User: The target is a DUF2087 domain-containing protein from Schistocephalus solidus, possibly just one domain of it.

Target sequence: MPWVARAALKSRRQHAGKSVVDFQRHLRVLAWQAYPNESLTELEVRILEKFVDGISRPEIRRQFLRDFPSSRKVALDIARREEAIYTACPLVQVSFPSSFGCH

The binder is an antibody Fv, starting from: VH: QVQLQETGGGLVQPGGSMKISCVTSGFTSSNYDYSWVRQSPGKGLEWVAEILDENDLGTTYYAPSVKGRFTVSRDDSQNMVYLQMNNLRAEDTGIYYCAQSSGYKTFFDYWGQGTTVTVSS VL: DIVLTQTPLTLPVSPGQRATISCRASQSLLGGNGGYLNWYQQKPGQPPKLLVHAASKLASGVPARFSGSGSGTDFTLTIHPVEPEDFATYYCQQFYAERYTFGGGTKLEIK

The two are predicted to dock like this:
Amino acid sequence: MPWVARAALKSRRQHAGKSVVDFQRHLRVLAWQAYPNESLTELEVRILEKFVDGISRPEIRRQFLRDFPSSRKVALDIARREEAIYTACPLVQVSFPSSFGCH
Amino acid sequence: QVQLQETGGGLVQPGGSMKISCVTSGFTSSNYDYSWVRQSPGKGLEWVAEILDENDLGTTYYAPSVKGRFTVSRDDSQNMVYLQMNNLRAEDTGIYYCAQSSGYKTFFDYWGQGTTVTVSS
Amino acid sequence: DIVLTQTPLTLPVSPGQRATISCRASQSLLGGNGGYLNWYQQKPGQPPKLLVHAASKLASGVPARFSGSGSGTDFTLTIHPVEPEDFATYYCQQFYAERYTFGGGTKLEIK
Repeated sequence: MPWVARAALKSRRQHAGKSVVDFQRHLRVLAWQAYPNESLTELEVRILEKFVDGISRPEIRRQFLRDFPSSRKVALDIARREEAIYTACPLVQVSFPSSFGCH
Repeated sequence: QVQLQETGGGLVQPGGSMKISCVTSGFTSSNYDYSWVRQSPGKGLEWVAEILDENDLGTTYYAPSVKGRFTVSRDDSQNMVYLQMNNLRAEDTGIYYCAQSSGYKTFFDYWGQGTTVTVSS
Repeated sequence: DIVLTQTPLTLPVSPGQRATISCRASQSLLGGNGGYLNWYQQKPGQPPKLLVHAASKLASGVPARFSGSGSGTDFTLTIHPVEPEDFATYYCQQFYAERYTFGGGTKLEIK
């Protein structure tokens, strides 16, 4: 039922422990189920908007709000690179002072 | 018009390695994902690995039974998908199919004929 | 992983009869998950062929005698009337959490 998929897509956010790639994979599936008669171009717009809206890391979201990505591929590439930085530098996750040299 | 053809199967000893290939033809441009699906009399159909299209940065996924041992890759300029299989076990024996999903679907539209991998001492 | 259980394992029928094949999921495919259930036909020596996607949508070129239905945990594939070319093995398949799983198969045999 498309209405069920539309509700799921509307509420879908990146959950704790889910990578940005896996989050976008799921958005891709939900978008197609929610709007099976739309073109891939239209679906790409919906997926990009939901990706930006639902991404969990606030620093990535602020970057997108300031400079909205031109495509889903660009958004995903930026988010994956930023996510790798936070994985490689766990001290950012514990809110240490910015003078700490991680980054 | 879409045709998938697997090659590279054969006999290999346990602990050995093998690389199988899939020729993908009939495409002009693509948002295609590819999977390897294997089949054996004891296990039926089992999804093994997936590689997503360029818009998803060629992201890969693996079944738990093969993760760490198998690597899927693609070369769109050559119309090829590959599966590198390392540390092979008897339970990896089967027919390996290359399967394509188009758009953002979660099913396999097109399948190759399969190539047989036999892991036996 | 979601386990798909198909029944019966073997289904003897005569041409012209109705065949009903069941697929049960180990957890509910509610919400958008109903669109994840698919059916394939496989004849000996051939790869699987897509028959039904999104539980009930026929793939291109599939005859109207095939129909899929169900939601949640219980799904069926119906063939009516069974034709001689329909004797094959049928598999259900789902996608969840970036993984695909298949049912064990149902072999449709001539009675």

What is the site like?

Expert: It is mostly helical, with charged residues such as Asp22, Arg25, Arg28, Arg72 and Lys73 alongside the hydrophobic Val21, Trp32 and Leu76. Target residues have no prefix, H: and L: mark the antibody's heavy and light chains, and numbering is sequential along each chain. All structures and binding outcomes here are computed, not measured. Each mutant is compared with the parent, meaning the best design so far.

User: What does H:Asn55 to Asp do in CDR-H2?

Expert: It comes out behind in the prediction. Like Asn, Asp only grazes Arg72, Lys73 and Leu76, so its charge finds no firm partner. H:Tyr104 gains contact with Trp32, but the H:Asp33 salt bridge to Arg28, the H:Tyr104 hydrogen bond to Arg72 and H:Leu57's packing on Lys73 are lost.

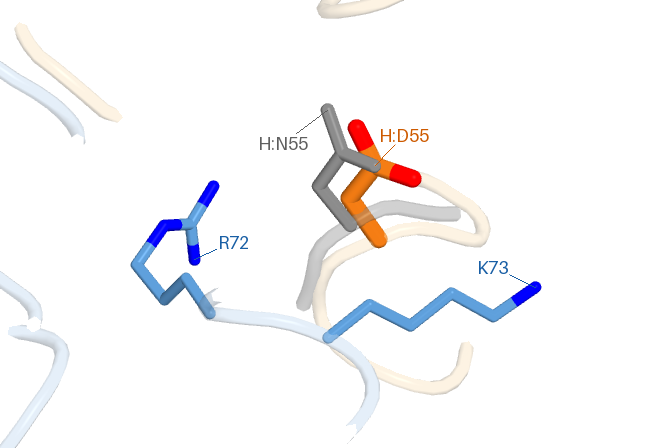
H:Asn55 to Asp near Arg72 and Lys73, with the old side chain gray, the new one orange and target residues blue. Dashes in these pictures mark polar contacts in a single prediction; only those that persist from model to model count as bonds in the text.

User: And H:Asn55 to Phe?

Expert: The prediction puts it far behind, with no reliable binding arrangement. A large aromatic ring may fit poorly where Asn just brushes the charged Arg72 and Lys73.

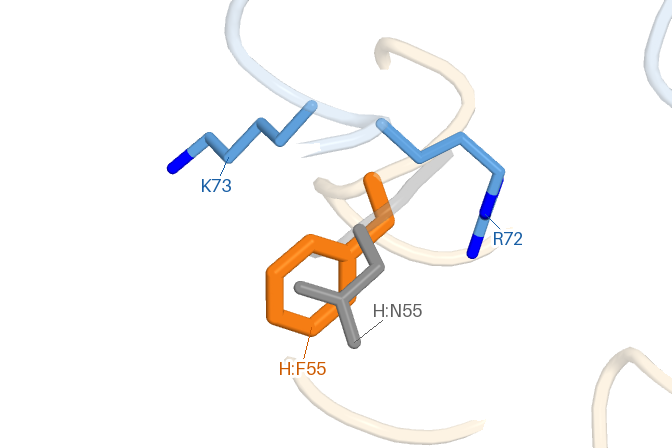
H:Asn55 to Phe, shown with Arg72 and Lys73.

User: What about H:Leu57 to Ile together with L:Glu98 to Leu, in CDR-L3?

Expert: This pair falls far behind in the prediction, and its placement is uncertain. In the parent, H:Leu57 rests against Lys73, Leu76, Asp77 and Arg80, while L:Glu98 forms a salt bridge with Lys18 and sits by Asp22. Either the altered branching or the loss of polarity could be responsible.

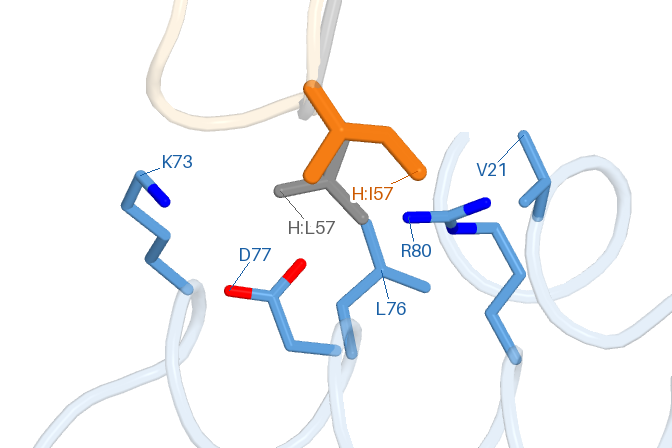
H:Leu57 to Ile among Val21, Lys73, Leu76, Asp77 and Arg80.

User: How about H:Glu50 to Thr in CDR-H2 with H:Phe107 to Tyr in CDR-H3?

Expert: The mutant comes out far behind, with no dependable predicted complex. Thr cannot reproduce the H:Glu50 salt bridge to Arg25, and Tyr adds a hydroxyl to a ring that lies against Trp32. Their effects cannot be separated.

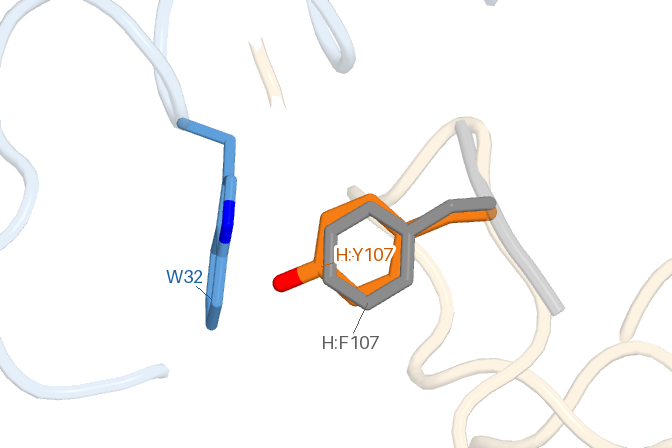
H:Phe107 to Tyr beside Trp32.

User: What happens with H:Leu52 to Trp in CDR-H2?

Expert: It lands behind in the prediction. Trp keeps Leu's packing on Arg25 and also reaches Val21. H:Asp56 gains a hydrogen bond to Gln24 and H:Tyr104 meets Trp32, though it loses its bond to Arg72. The added contacts don't explain the setback; the ring may be an awkward fit.

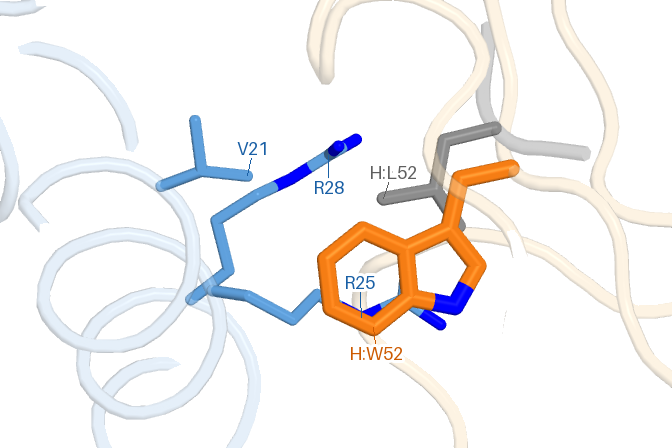
H:Leu52 to Trp with Val21, Arg25 and Arg28.

User: And H:Asp56 to Glu in CDR-H2, plus L:Tyr36 to Trp in CDR-L1?

Expert: Together they come out far behind, and the prediction cannot place the antibody with confidence. H:Asp56 forms salt bridges with Arg28 and Arg72 in the parent, and L:Tyr36 leans on Gln33. Both replacements are larger, so crowding at either spot is plausible.

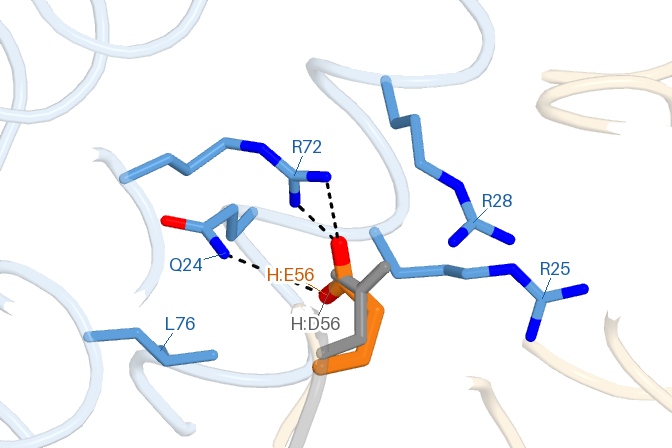
H:Asp56 to Glu near Gln24, Arg25, Arg28 and Arg72.

User: What about H:Leu52 to Val?

Expert: Val is far behind in the prediction and yields no convincing pose. Being shorter, it may fail to reach Arg25 as Leu does. Taken with Trp, this suggests the position needs a particular size and shape.

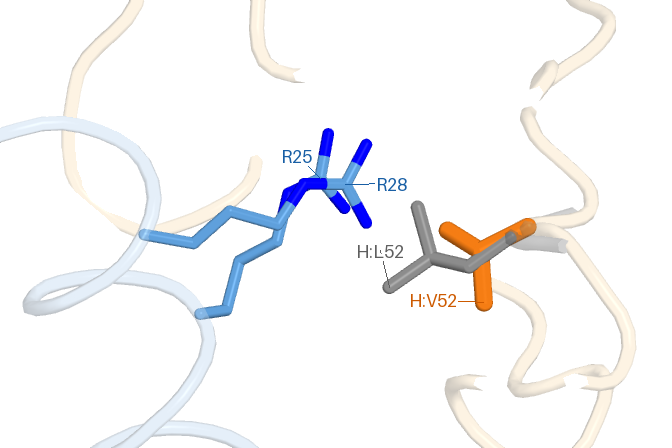
H:Leu52 to Val beside Arg25 and Arg28.

User: How does H:Asp56 to Ser fare?

Expert: It comes out ahead in the prediction and becomes the parent. Asp's salt bridges to Arg28 and Arg72 give way to hydrogen bonds with both arginines and Gln24. In CDR-H3, the H:Gly103 backbone now bonds to Arg28, and H:Tyr104 trades its Arg72 bond for packing on Trp32. A small hydroxyl may fit among these polar groups more easily than a carboxylate, which is costly to strip of water.

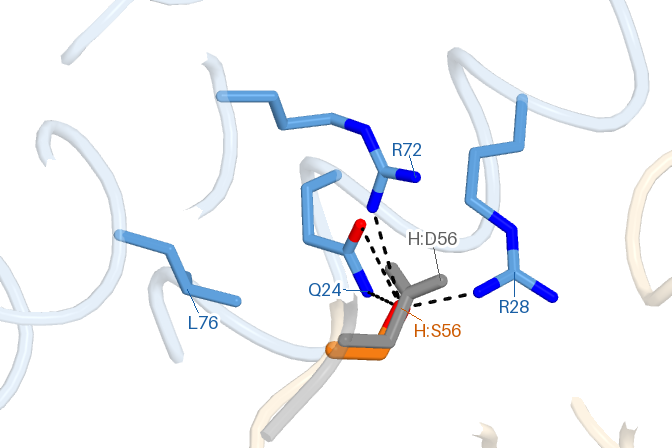
H:Asp56 to Ser among Gln24, Arg28, Arg72 and Leu76.

User: What does H:Tyr104 to Ile do?

Expert: The prediction leaves it far behind, without a trustworthy complex. Tyr lies against Arg28, Trp32, Leu40, Glu44 and Ile47, and hydrogen-bonds to Glu44. Ile is hydrophobic too, but lacks the broad ring and hydroxyl that this partly polar pocket seems to need.

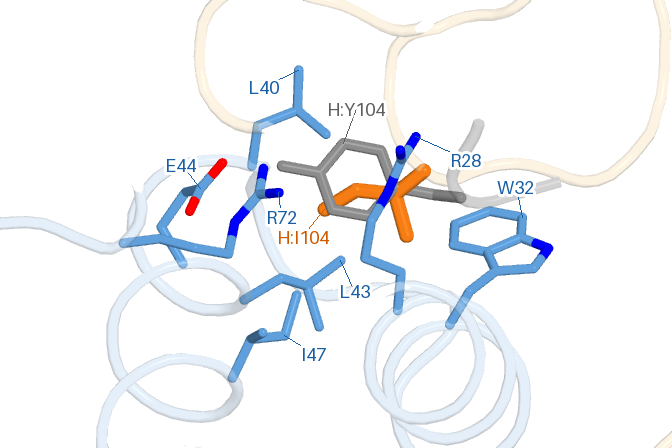
H:Tyr104 to Ile with Arg28, Trp32, Leu40, Glu44 and Ile47.

User: And L:Gly35 to Glu in CDR-L1?

Expert: That mutant comes out behind in the prediction. Gly skims Gln33, whereas Glu makes no lasting target contact. Neighboring L:Tyr36 leaves Met1, meets Val29 and bonds to Gln33; H:Asp53 gains a salt bridge to Arg72, and L:Glu98 loses its bridge to Lys18. These exchanges give no clear cause, though the loop may need glycine's flexibility.

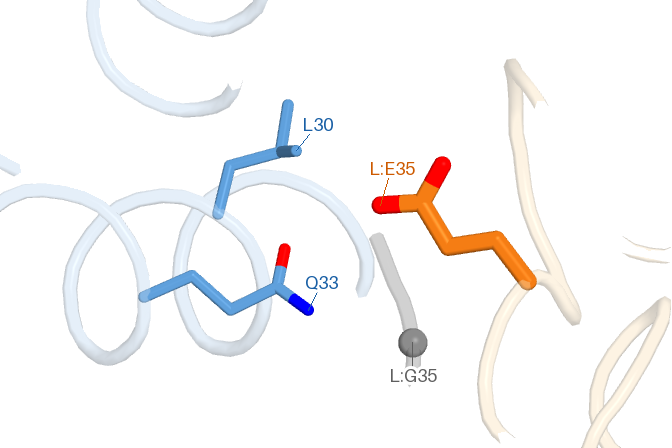
L:Gly35 to Glu near Leu30 and Gln33.

User: What about H:Leu57 to Thr with L:Gly34 to Arg?

Expert: They finish far behind in the prediction, with the binding mode unresolved. Thr offers less hydrophobic surface to the patch around Leu76, while Arg adds bulk where Gly only just reaches Val29 and Gln33. Either could be the problem.

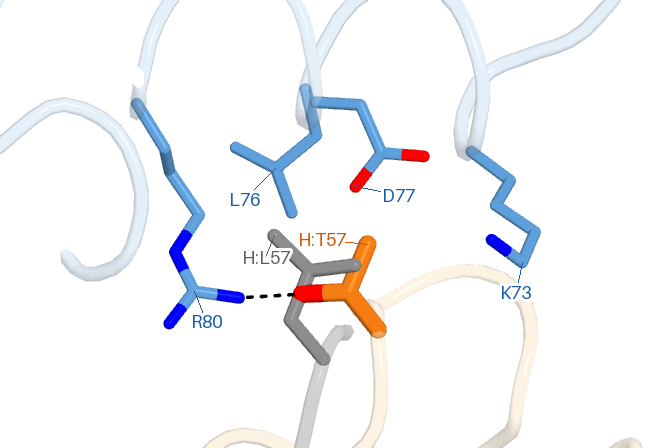
H:Leu57 to Thr facing Lys73, Leu76, Asp77 and Arg80.

User: How about H:Leu52 to Glu?

Expert: Glu comes out far behind in the prediction. It still packs on Arg25, adding salt bridges to Arg25 and Arg28 and a hydrogen bond to Gln24. However, H:Tyr61 loses its bond to Asp22, L:Tyr36 leaves Met1, and L:Glu98 parts from Lys18. Burying another charge near H:Glu50 may cost more than the new pairs return.

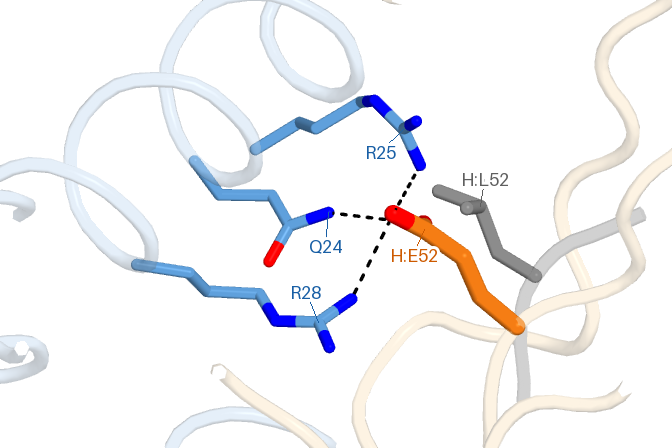
H:Leu52 to Glu with Gln24, Arg25 and Arg28.

User: And H:Leu57 to Asp with H:Thr59 to Ile, both in CDR-H2?

Expert: This combination is far behind in the prediction, and no credible pose emerges. Asp puts a negative charge where Leu touches Leu76 and the acidic Asp77, while Ile removes a hydroxyl and adds bulk beside Val21. Neither can be singled out.

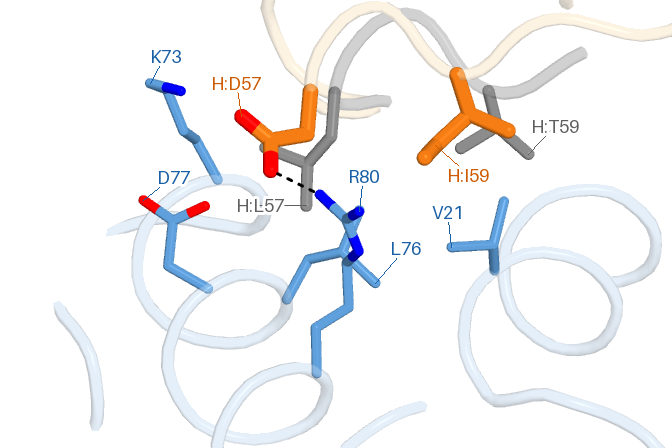
H:Leu57 to Asp and H:Thr59 to Ile, with Val21, Leu76, Asp77 and Arg80.

User: What happens with H:Thr59 to Glu plus L:Glu98 to Arg?

Expert: In the prediction, the mutant trails far behind. H:Glu59 stays against Val21 and forms a salt bridge with Arg80, L:Arg98 pairs with Asp22 in place of Glu's bridge to Lys18, and H:Asp53 gains a bridge to Arg72. These complementary charges leave the result unexplained.

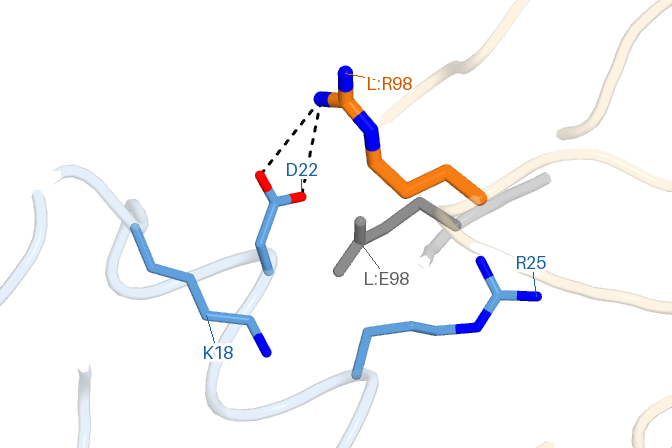
L:Glu98 to Arg near Lys18, Asp22 and Arg25.

User: And L:Glu98 to Asn?

Expert: Asn comes out ahead in the prediction, so this mutant is now the parent. Glu pairs with Lys18 but also sits close to the like-charged Asp22. Asn gives up that salt bridge and hydrogen-bonds to Arg25. A short, neutral, polar side chain probably relieves the repulsion while still suiting its charged surroundings.

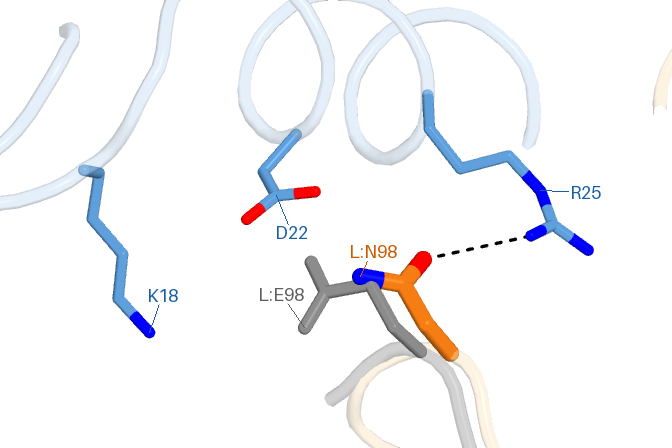
L:Glu98 to Asn with Lys18, Asp22 and Arg25.

User: What does H:Ser56 to Gln do?

Expert: It drops far behind in the prediction. Gln keeps the bonds to Gln24 and Arg28 and presses against both, but loses Ser's bond to Arg72. The H:Asp53 salt bridge to Arg28 also goes, as do the H:Glu54 bridge and H:Leu57 packing with Lys73. The longer side chain seems to displace the loop.

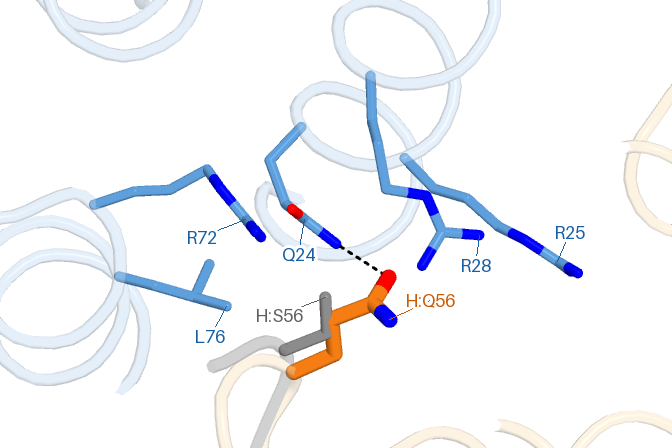
H:Ser56 to Gln among Gln24, Arg25, Arg28 and Arg72.

User: How about H:Asn55 to Asp with L:Gly31 to Asp, in CDR-L1?

Expert: The pair comes out ahead in the prediction and is carried forward as the parent. Where Asn only grazes the target, H:Asp55 packs on Lys73 and makes a hydrogen bond with Arg72 involving the backbone. L:Asp31, like Gly, has no steady target contact, but L:Asn33 now bonds to His26 and L:Asn98 to Asp22. Lost are the H:Asp33 and H:Gly103 links to Arg28 and the H:Ser56 bond to Arg72.

H:Asn55 to Asp alone comes out behind on the starting design, so the gain could reflect L:Asp31, the changed parent or the combination.

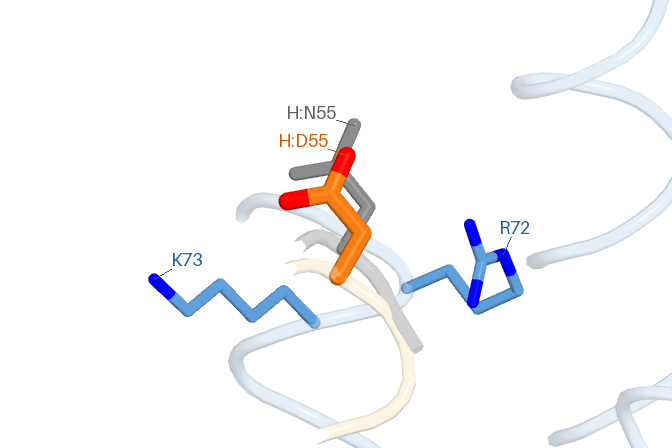
H:Asn55 to Asp beside Arg72 and Lys73.

User: And H:Gly103 to Tyr in CDR-H3?

Expert: The prediction places it behind. Gly lightly touches Arg25, Arg28 and Val29, whereas Tyr packs on Arg28, Leu40 and Glu44, bonding to Glu44 and, through the backbone, to Arg28. H:Asp33 regains Arg28, H:Ser56 regains Arg72, and L:Tyr36 bonds to the Gln33 backbone, but L:Asn33 and L:Asn98 lose their bonds to His26 and Asp22. The ring may compete for the pocket that H:Tyr104 uses.

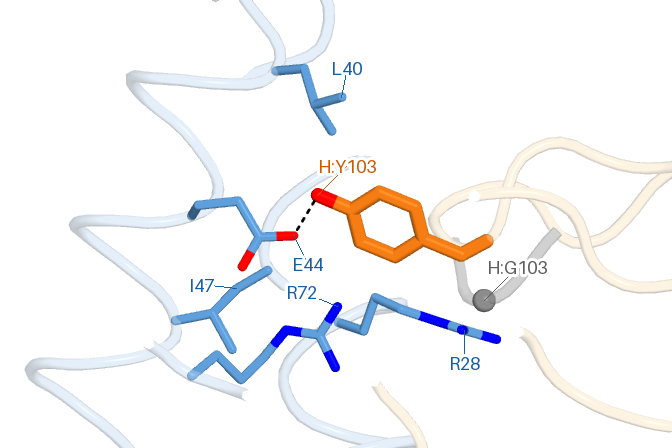
H:Gly103 to Tyr with Arg28, Leu40, Glu44, Ile47 and Arg72.

User: Which design is best overall?

Expert: The one combining H:Asn55 to Asp, H:Asp56 to Ser, L:Gly31 to Asp and L:Glu98 to Asn. It comes out far ahead of the start in the prediction, with a confidently modelled interface.

Final sequence: VH: QVQLQETGGGLVQPGGSMKISCVTSGFTSSNYDYSWVRQSPGKGLEWVAEILDEDSLGTTYYAPSVKGRFTVSRDDSQNMVYLQMNNLRAEDTGIYYCAQSSGYKTFFDYWGQGTTVTVSS VL: DIVLTQTPLTLPVSPGQRATISCRASQSLLDGNGGYLNWYQQKPGQPPKLLVHAASKLASGVPARFSGSGSGTDFTLTIHPVEPEDFATYYCQQFYANRYTFGGGTKLEIK

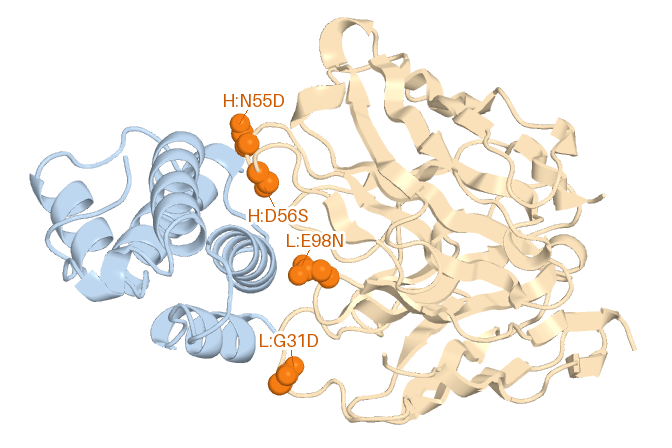
The final complex, with the target pale blue, the binder pale orange and side chains that differ from the start as orange spheres.

User: What does this target want from a binder?

Expert: The predictions favor keeping H:Tyr104, whose ring meets Arg28, Trp32 and Leu40 while it bonds to Glu44, and a medium-sized hydrophobic H:Leu52 against Arg25. They favor small, neutral, polar side chains at H:Ser56, by Gln24 and Arg28, and at L:Asn98, by Asp22 and Arg25.

In the final model, the acidic H:Glu50, H:Asp53 and H:Glu54 pair with Arg25, Arg28 and Lys73 respectively. H:Leu57 covers the Leu76 patch and H:Phe107 rests on Trp32, though both are replaced only in double mutants, so their importance is less certain. H:Asp55 and L:Asp31 are supported only as a pair.

The predictions argue against a longer side chain at H:56, aromatic bulk at H:52, H:55 or H:103, a shorter or charged one at H:52, and Glu at L:35. Despite the site's many charges, fit appears to matter more than extra salt bridges.